The starting design was a 66-residue minibinder that laid one of its strands alongside a strand of its target, a bacterial dihydroorotate dehydrogenase catalytic domain-containing protein.

Target sequence: MTELNLSCPNVAGKSQVGYDFDAVRDVLTATFKFFKKPLGLKLPPYFDFNQFNGIAEVLNDFPVTYINVINSIGNGLVVDPETESVVIKPKGGFGGLGGDYVKPTALANVRALRQRLNPEIPIIGTGGIKSGMDVFEHVLCGANLVQIGTAFGYEGTPIFERISKELKEIMDKKGYKTLDDFRGKLKTI

Starting design: MKRFFVAFKFGDEPLFVVEVEGDDDDDDLDDLDLNDPDDPYVLFADENGLKARPVNDDDDDDVFSV

Modelled complex:
Amino acid sequence: MTELNLSCPNVAGKSQVGYDFDAVRDVLTATFKFFKKPLGLKLPPYFDFNQFNGIAEVLNDFPVTYINVINSIGNGLVVDPETESVVIKPKGGFGGLGGDYVKPTALANVRALRQRLNPEIPIIGTGGIKSGMDVFEHVLCGANLVQIGTAFGYEGTPIFERISKELKEIMDKKGYKTLDDFRGKLKTI
Amino acid sequence: MKRFFVAFKFGDEPLFVVEVEGDDDDDDLDDLDLNDPDDPYVLFADENGLKARPVNDDDDDDVFSV
Repeated sequence: MTELNLSCPNVAGKSQVGYDFDAVRDVLTATFKFFKKPLGLKLPPYFDFNQFNGIAEVLNDFPVTYINVINSIGNGLVVDPETESVVIKPKGGFGGLGGDYVKPTALANVRALRQRLNPEIPIIGTGGIKSGMDVFEHVLCGANLVQIGTAFGYEGTPIFERISKELKEIMDKKGYKTLDDFRGKLKTI
Repeated sequence: MKRFFVAFKFGDEPLFVVEVEGDDDDDDLDDLDLNDPDDPYVLFADENGLKARPVNDDDDDDVFSV
């Protein structure tokens, strides 16, 4: 299965390809001329409603098989106040943020893209998932599948039994029998 | 190393996805013997969309559409 990563930086000092929608369109146009296999896309986080509209307009014009939403938040910085230093060596300490830091951003991207994309395109919701409640939130926003990254790295395969139990308890309390009973049904107030 | 998506069930359907690495040897999926071997699926895609099939079973009867 092929997944094209649109969150990779091109060169130092330039925007990631995924933020340049003319570039994304050019890449997909060229790719679908020659690539005959199904294609998934891994997207960077978007932070502006014009960006949600812009990327969705491009993706809806192509036979994209699925999207994975989101990759890490780029160029984050963690400070150790005890040592007064960055915490990683590469790039002077700048790196991708994941885990708990990203869940609200991931949820916003899943929701905004579900609202704008062809309903036939599956969304893999990725970011900040470590509990059944986190899964419930991603599915509420419209995710068809959810990807577990950091938490799987720490807990391993026991995480699936735990999260399944937690999610089932939430669904039982709310009277939901299937994921489709609530997928994409996040309420506004 | 090869990278692929493995899906785990919630009830009767795949829901949870992880990205895993395997060796180039032909038994890489068998080496991923996860604690819940009845749940693992390989995500793949064909002309009909995103699909999931059991890791150690080539039987098309157990293929799910996402």

All structures and effects on binding described here were computed, and are plausible estimates rather than measurements.

In the binder's second strand, Leu15 and Val17 formed backbone hydrogen bonds with the target strand bearing Val146 and Ile148. Binder Phe8, Phe10, Phe16 and Val18 lay against target helices, while binder Phe5, Leu43, Ala45, Leu50 and Val66 covered an area including target Met1, Pro38, Tyr66, Pro122 and Leu145. A binder loop reached target Thr157 through Leu34 and Asn35.

## Candidate 1: position 19

Once p.Glu19Phe was in the sequence, predicted affinity was lower, and the starting design remained the parent sequence. Binder Glu19, in the second strand, had only grazed target Gln147. The candidate could not be placed reliably on the target, so its contacts were unknown, but a bulky ring may have suited this polar spot poorly.

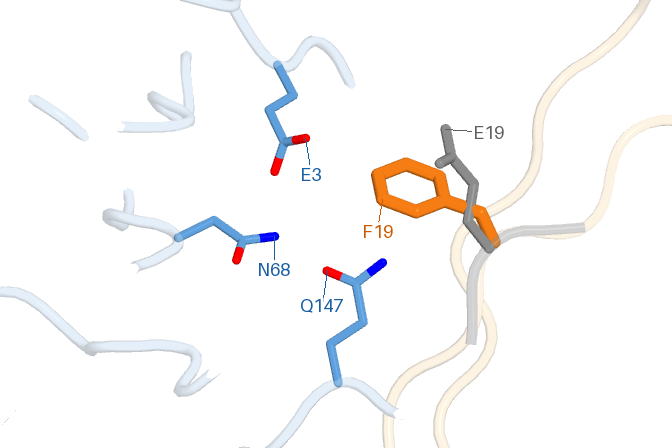
The p.Glu19Phe change, with the old side chain in gray, the new one in orange, and target Glu3, Asn68 and Gln147 in blue. Throughout, dashed lines are the polar contacts of just the one model drawn; the description keeps to bonds found in a majority of the models.

## Candidate 2: positions 10 and 35

With p.Phe10Trp + p.Asn35Leu, computed binding came out weaker than for the parent sequence, and both changes were dropped. Binder Phe10, in the first strand, had nestled among target Ser164, Leu167, Lys168, Met171 and Leu179, while binder Asn35 had made a backbone hydrogen bond to target Thr157. No dependable complex emerged, and the effects of the larger ring and the more hydrophobic loop could not be separated.

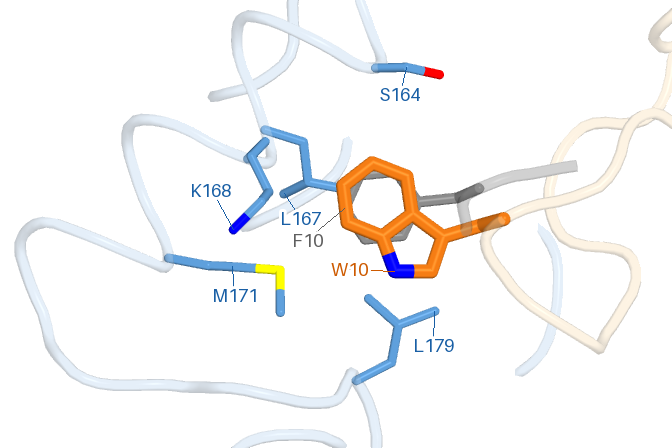
The p.Phe10Trp change beside target Ser164, Leu167, Lys168, Met171 and Leu179.

## Candidate 3: position 55

Relative to the parent sequence, p.Val55Ile gave a predicted binder of about equal strength and was not kept. Neither side chain at this loop position held a lasting contact with the target, which probably explained why an extra methyl group mattered little. Elsewhere, binder Phe16 gained contact with target Val146.

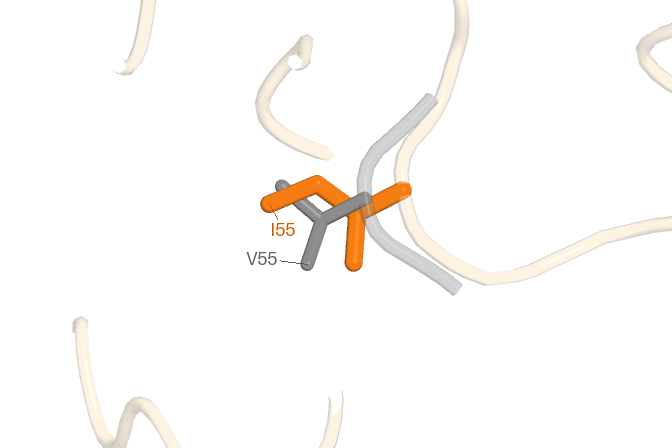
The p.Val55Ile change, with no target residue near enough to draw.

## Candidate 4: positions 44 and 45

Once p.Phe44Tyr + p.Ala45Val was introduced, expected affinity fell, and the parent sequence stood. In the binder's third strand, Phe44 had brushed target Met1 and Ala45 had rested on target Pro38. The candidate's placement was uncertain. Branched valine may have crowded the proline, although the added hydroxyl could equally have been responsible.

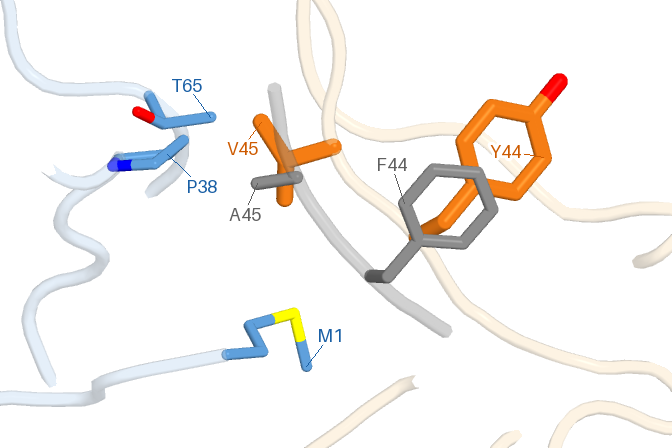
The p.Phe44Tyr + p.Ala45Val changes near target Met1, Pro38 and Thr65.

## Candidate 5: positions 17 and 19

With p.Val17Asp + p.Glu19Lys, modelled binding was weaker than for the parent sequence, and the pair was discarded. Binder Val17 had paired with the backbone of target Val146 and Ile148 and lain against Leu145 and Gln147, the latter also skimmed by binder Glu19. No reliable arrangement was found. Aspartate favors strands less than valine and is costly to bury, so it plausibly disturbed the pairing, though the lysine may have contributed.

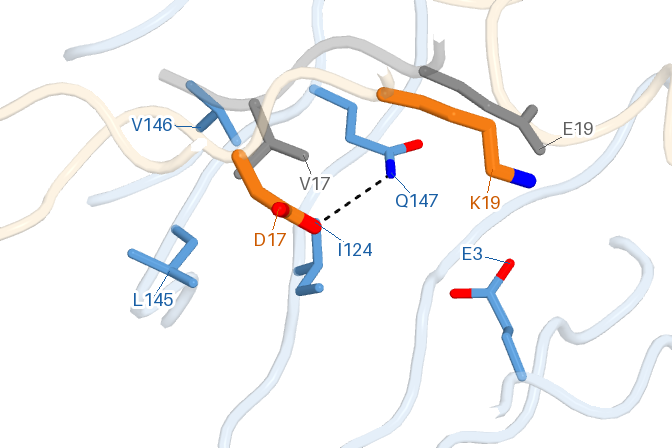
The p.Val17Asp + p.Glu19Lys changes with target Glu3, Ile124, Leu145, Val146 and Gln147.

## Candidate 6: positions 13 and 47

Relative to the parent sequence, p.Glu13Ile + p.Glu47Asp made a poorer predicted binder and was set aside. Binder Glu13, in the second strand, had leaned on target Leu179, and the binder's loop residue Glu47 had just reached target Pro38. The candidate lacked a well-defined bound position, and these modest earlier contacts did not explain the loss.

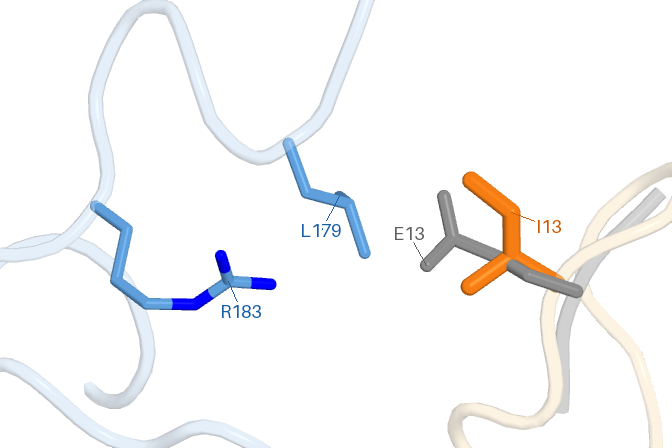
The p.Glu13Ile change beside target Leu179 and Arg183.

## Candidate 7: positions 8 and 34

Once p.Phe8Arg + p.Leu34Pro was in place, computed affinity was lower, so neither change was retained. Binder Phe8, in the first strand, had met target Phe160, and binder Leu34 had touched target Thr157. The new complex could not be modelled with confidence. Replacing an aromatic partner with a charge may have been costly, or proline may have distorted the loop.

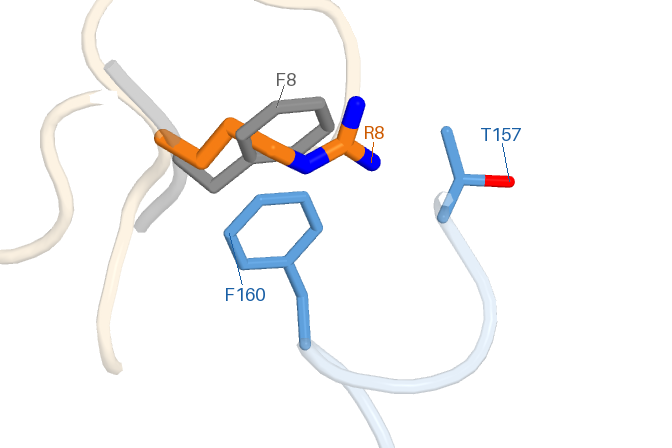
The p.Phe8Arg change near target Thr157 and Phe160.

## Candidate 8: position 40

With p.Pro40Ala, predicted binding came out stronger, and this candidate became the parent sequence. Neither residue at this position in the binder's third strand engaged the target steadily, and binder Leu34 loosened its contact with target Thr157, so the contacts did not account for the gain. Alanine restores a backbone amide hydrogen and relaxes proline's constraint, which may have helped the strand settle.

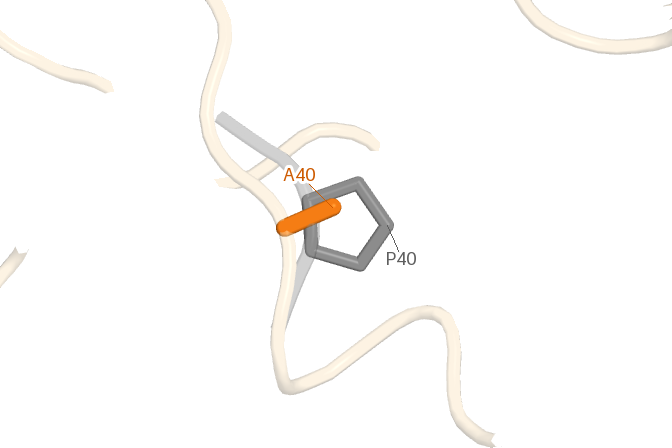
The p.Pro40Ala change, with no target residue within drawing range.

## Candidate 9: positions 5 and 66

Relative to the parent sequence, p.Phe5Tyr + p.Val66Ile made a better predicted binder, and both changes were carried forward. In the binder's first strand, Tyr5 kept the contacts with target Met1 and Glu3, reached Tyr66, and hydrogen-bonded to Glu3 and Asn68. Its hydroxyl thus appeared to suit the polar groups beside the ring. At the binder's C terminus, Ile66 stayed on target Leu145 but left Pro122. Binder Glu19 also came near the like charge of target Glu3. This comparison alone could not divide the credit.

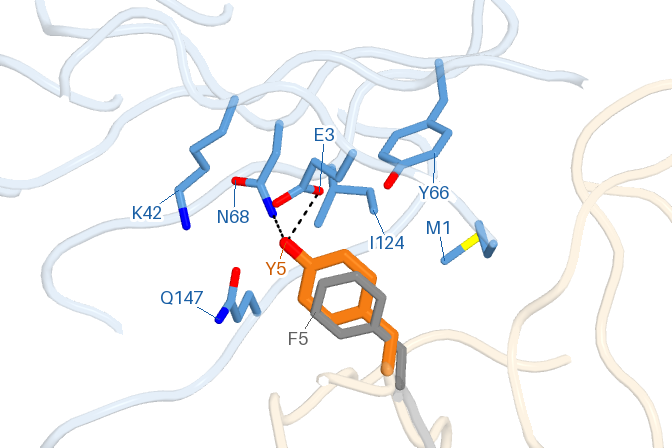
The p.Phe5Tyr change among target residues including Met1, Glu3, Tyr66 and Asn68.

## Candidate 10: position 13

Once p.Glu13Gln was in the sequence, expected affinity was essentially unchanged, and glutamate was retained. Binder Glu13 had rested on target Leu179, whereas glutamine only skimmed Leu179 and Arg183. Neither the charge nor the closer contact seemed essential here.

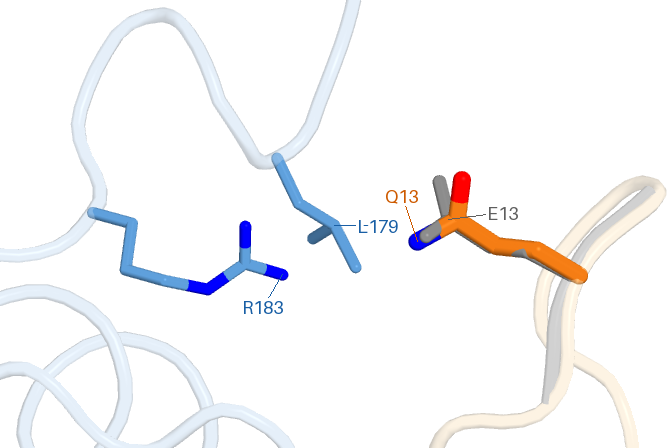
The p.Glu13Gln change with target Leu179 and Arg183.

## Candidate 11: positions 10 and 14

With p.Phe10Trp + p.Pro14Ile, modelled binding was about equal to that of the parent sequence, which stayed in place. Binder Trp10 kept phenylalanine's contacts and added a hydrogen bond to the backbone of target Ser164. In the binder's second strand, Pro14 had grazed target Leu145, and Ile14 lightly touched both it and Asn144, while binder Phe16 picked up target Val146. The site evidently had room for tryptophan. This cast some suspicion on Leu35 in candidate 2, although the surrounding sequences differed.

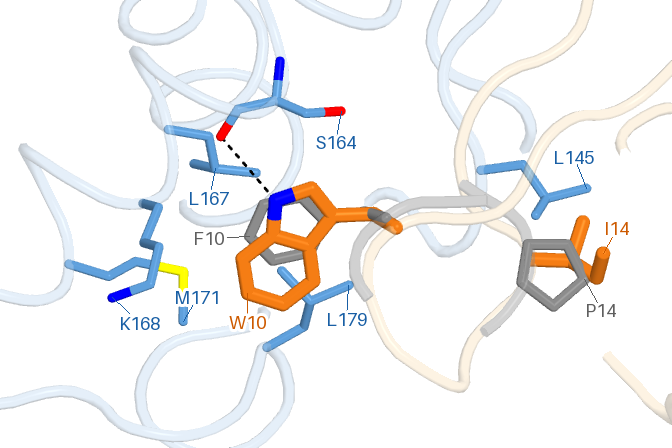
The p.Phe10Trp + p.Pro14Ile changes with target Leu145, Ser164, Leu167, Lys168, Met171 and Leu179.

## Candidate 12: positions 10 and 34

Relative to the parent sequence, p.Phe10Val + p.Leu34Gly made a far poorer predicted binder and was rejected. Binder Val10 still met target Ser164 and Lys168 but lost the hydrophobic Leu167, Met171 and Leu179. Binder Gly34 gave up an already faint contact with target Thr157, and binder Phe16 gained one with target Val146. An underfilled hydrophobic site was the likelier cause, but added loop flexibility from glycine could not be excluded.

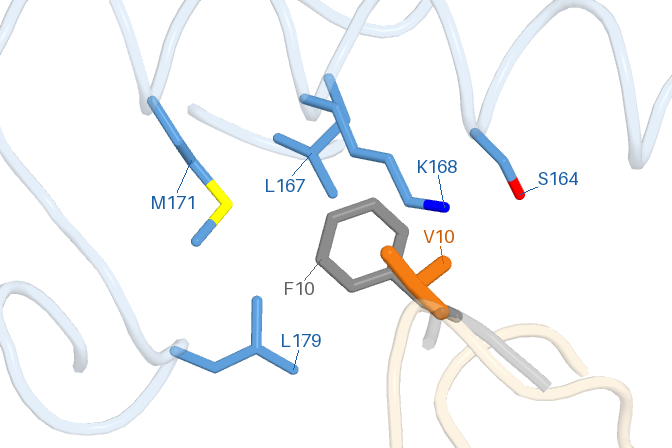
The p.Phe10Val change beside target Ser164, Leu167, Lys168, Met171 and Leu179.

## Candidate 13: position 47

Once p.Glu47Gln was introduced, computed affinity stayed about the same, and the change was not adopted. Both side chains merely brushed target Pro38, suggesting that charge mattered little at this loop position. Binder Glu19 no longer lay close to target Glu3, without evident benefit.

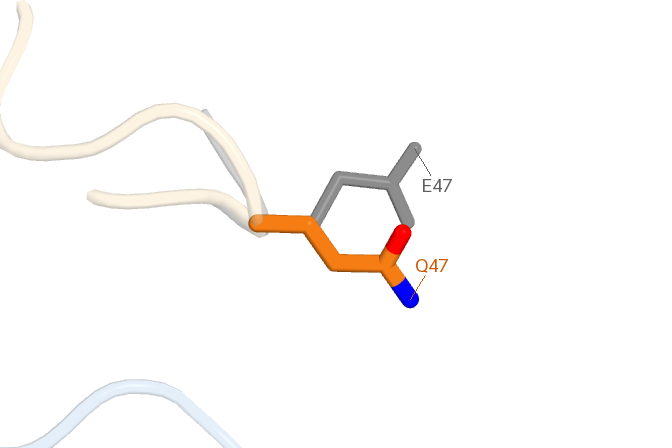
The p.Glu47Gln change, with no target residue close enough to show.

## Candidate 14: position 66

With p.Ile66Val, predicted binding came out weaker than for the parent sequence, so isoleucine stayed. Binder Val66 touched target Pro122 as well as Leu145, whereas Ile66 had touched only Leu145, so the range of contacts did not explain the result. The reversion isolated a contribution from Ile66 in the presence of Tyr5, perhaps because the larger side chain covered the hydrophobic surface more fully.

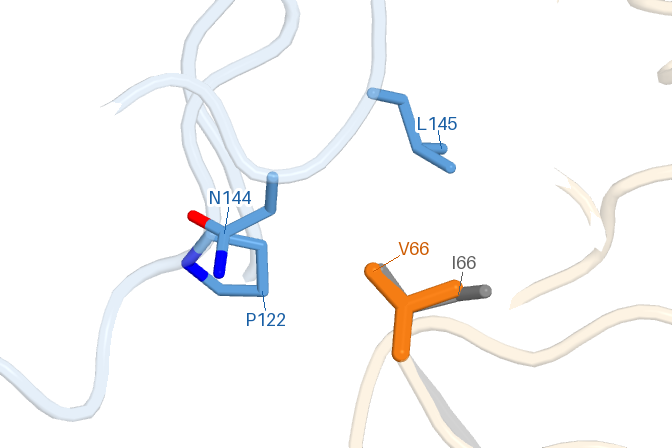
The p.Ile66Val change near target Pro122, Asn144 and Leu145.

## Candidate 15: positions 8 and 35

Relative to the parent sequence, p.Phe8Tyr + p.Asn35Pro made a better predicted binder, and both changes were adopted. Binder Tyr8 preserved the aromatic contact with target Phe160 and extended to Thr157. Binder Asn35 had by then only grazed target Thr157 and Pro158, whereas Pro35 sat against Thr157 and binder Asp36 hydrogen-bonded to it. Binder Phe16 and Val17 also gained contact with target Val146, and binder Glu19 was no longer close to target Glu3. Proline may have steadied the loop while tyrosine broadened the contact, but neither was tested alone.

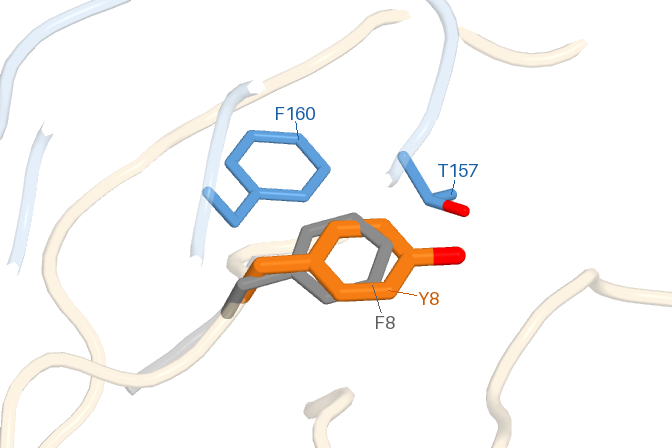
The p.Phe8Tyr change with target Thr157 and Phe160.

## Candidate 16: positions 39 and 55

Once p.Asp39Asn + p.Val55Ile was in the sequence, modelled affinity was about unchanged, and the pair was left out. Neither binder loop position had a persistent target contact before or after. Binder Asp36 exchanged its hydrogen bond to target Thr157 for simple contact, suggesting that this bond was dispensable.

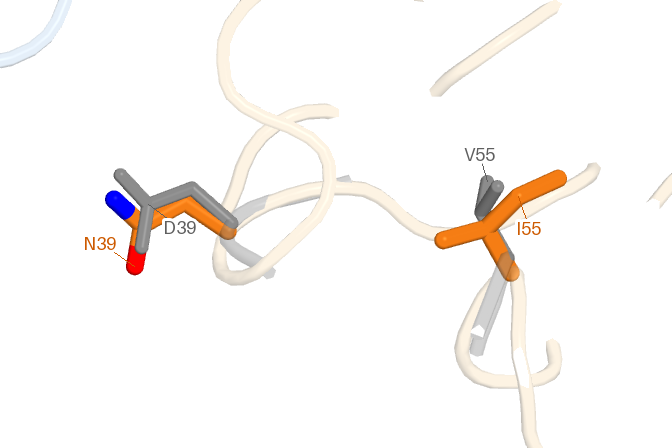
The p.Asp39Asn + p.Val55Ile changes, with no target residue near enough to appear.

## The resulting design and the target's preferences

The best design was candidate 15, carrying p.Phe5Tyr + p.Phe8Tyr + p.Asn35Pro + p.Pro40Ala + p.Val66Ile. It was predicted to bind far better than the starting design, and its interface was modelled with confidence.

Final design: MKRFYVAYKFGDEPLFVVEVEGDDDDDDLDDLDLPDPDDAYVLFADENGLKARPVNDDDDDDVFSI

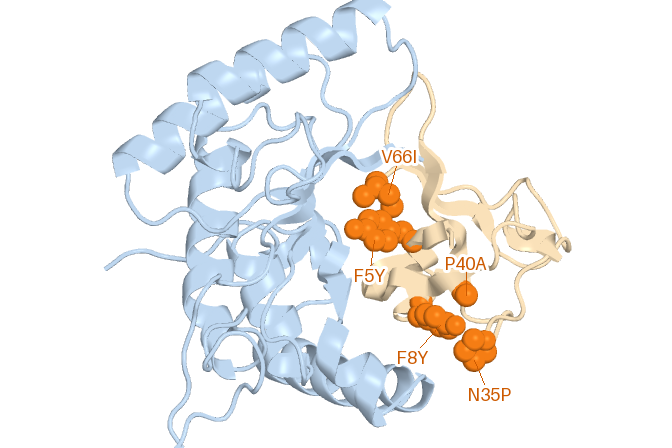
The whole final complex, with the target in pale blue, the binder in pale orange, and side chains that differ from the start as orange spheres.

The predictions favored a hydrophobic binder strand, Leu15 to Val18, paired with target Val146 and Ile148. On the helical side, they favored a large aromatic residue at binder position 10 to reach target Leu167, Met171 and Leu179, and rings at binder positions 8 and 16 against target Phe160. Binder Tyr8 and Pro35, taken together, suited target Thr157. On the other side, the favored combination was binder Tyr5, hydrogen-bonded to target Glu3 and Asn68, with Ile66 on target Leu145. Away from the interface, alanine was preferred to proline at binder position 40.

The predictions disfavored phenylalanine at binder position 19 and valine in place of Ile66. They also argued against a small side chain at position 10, charge at positions 8 or 17, and added bulk at positions 44 and 45, although these cautions rested on paired changes.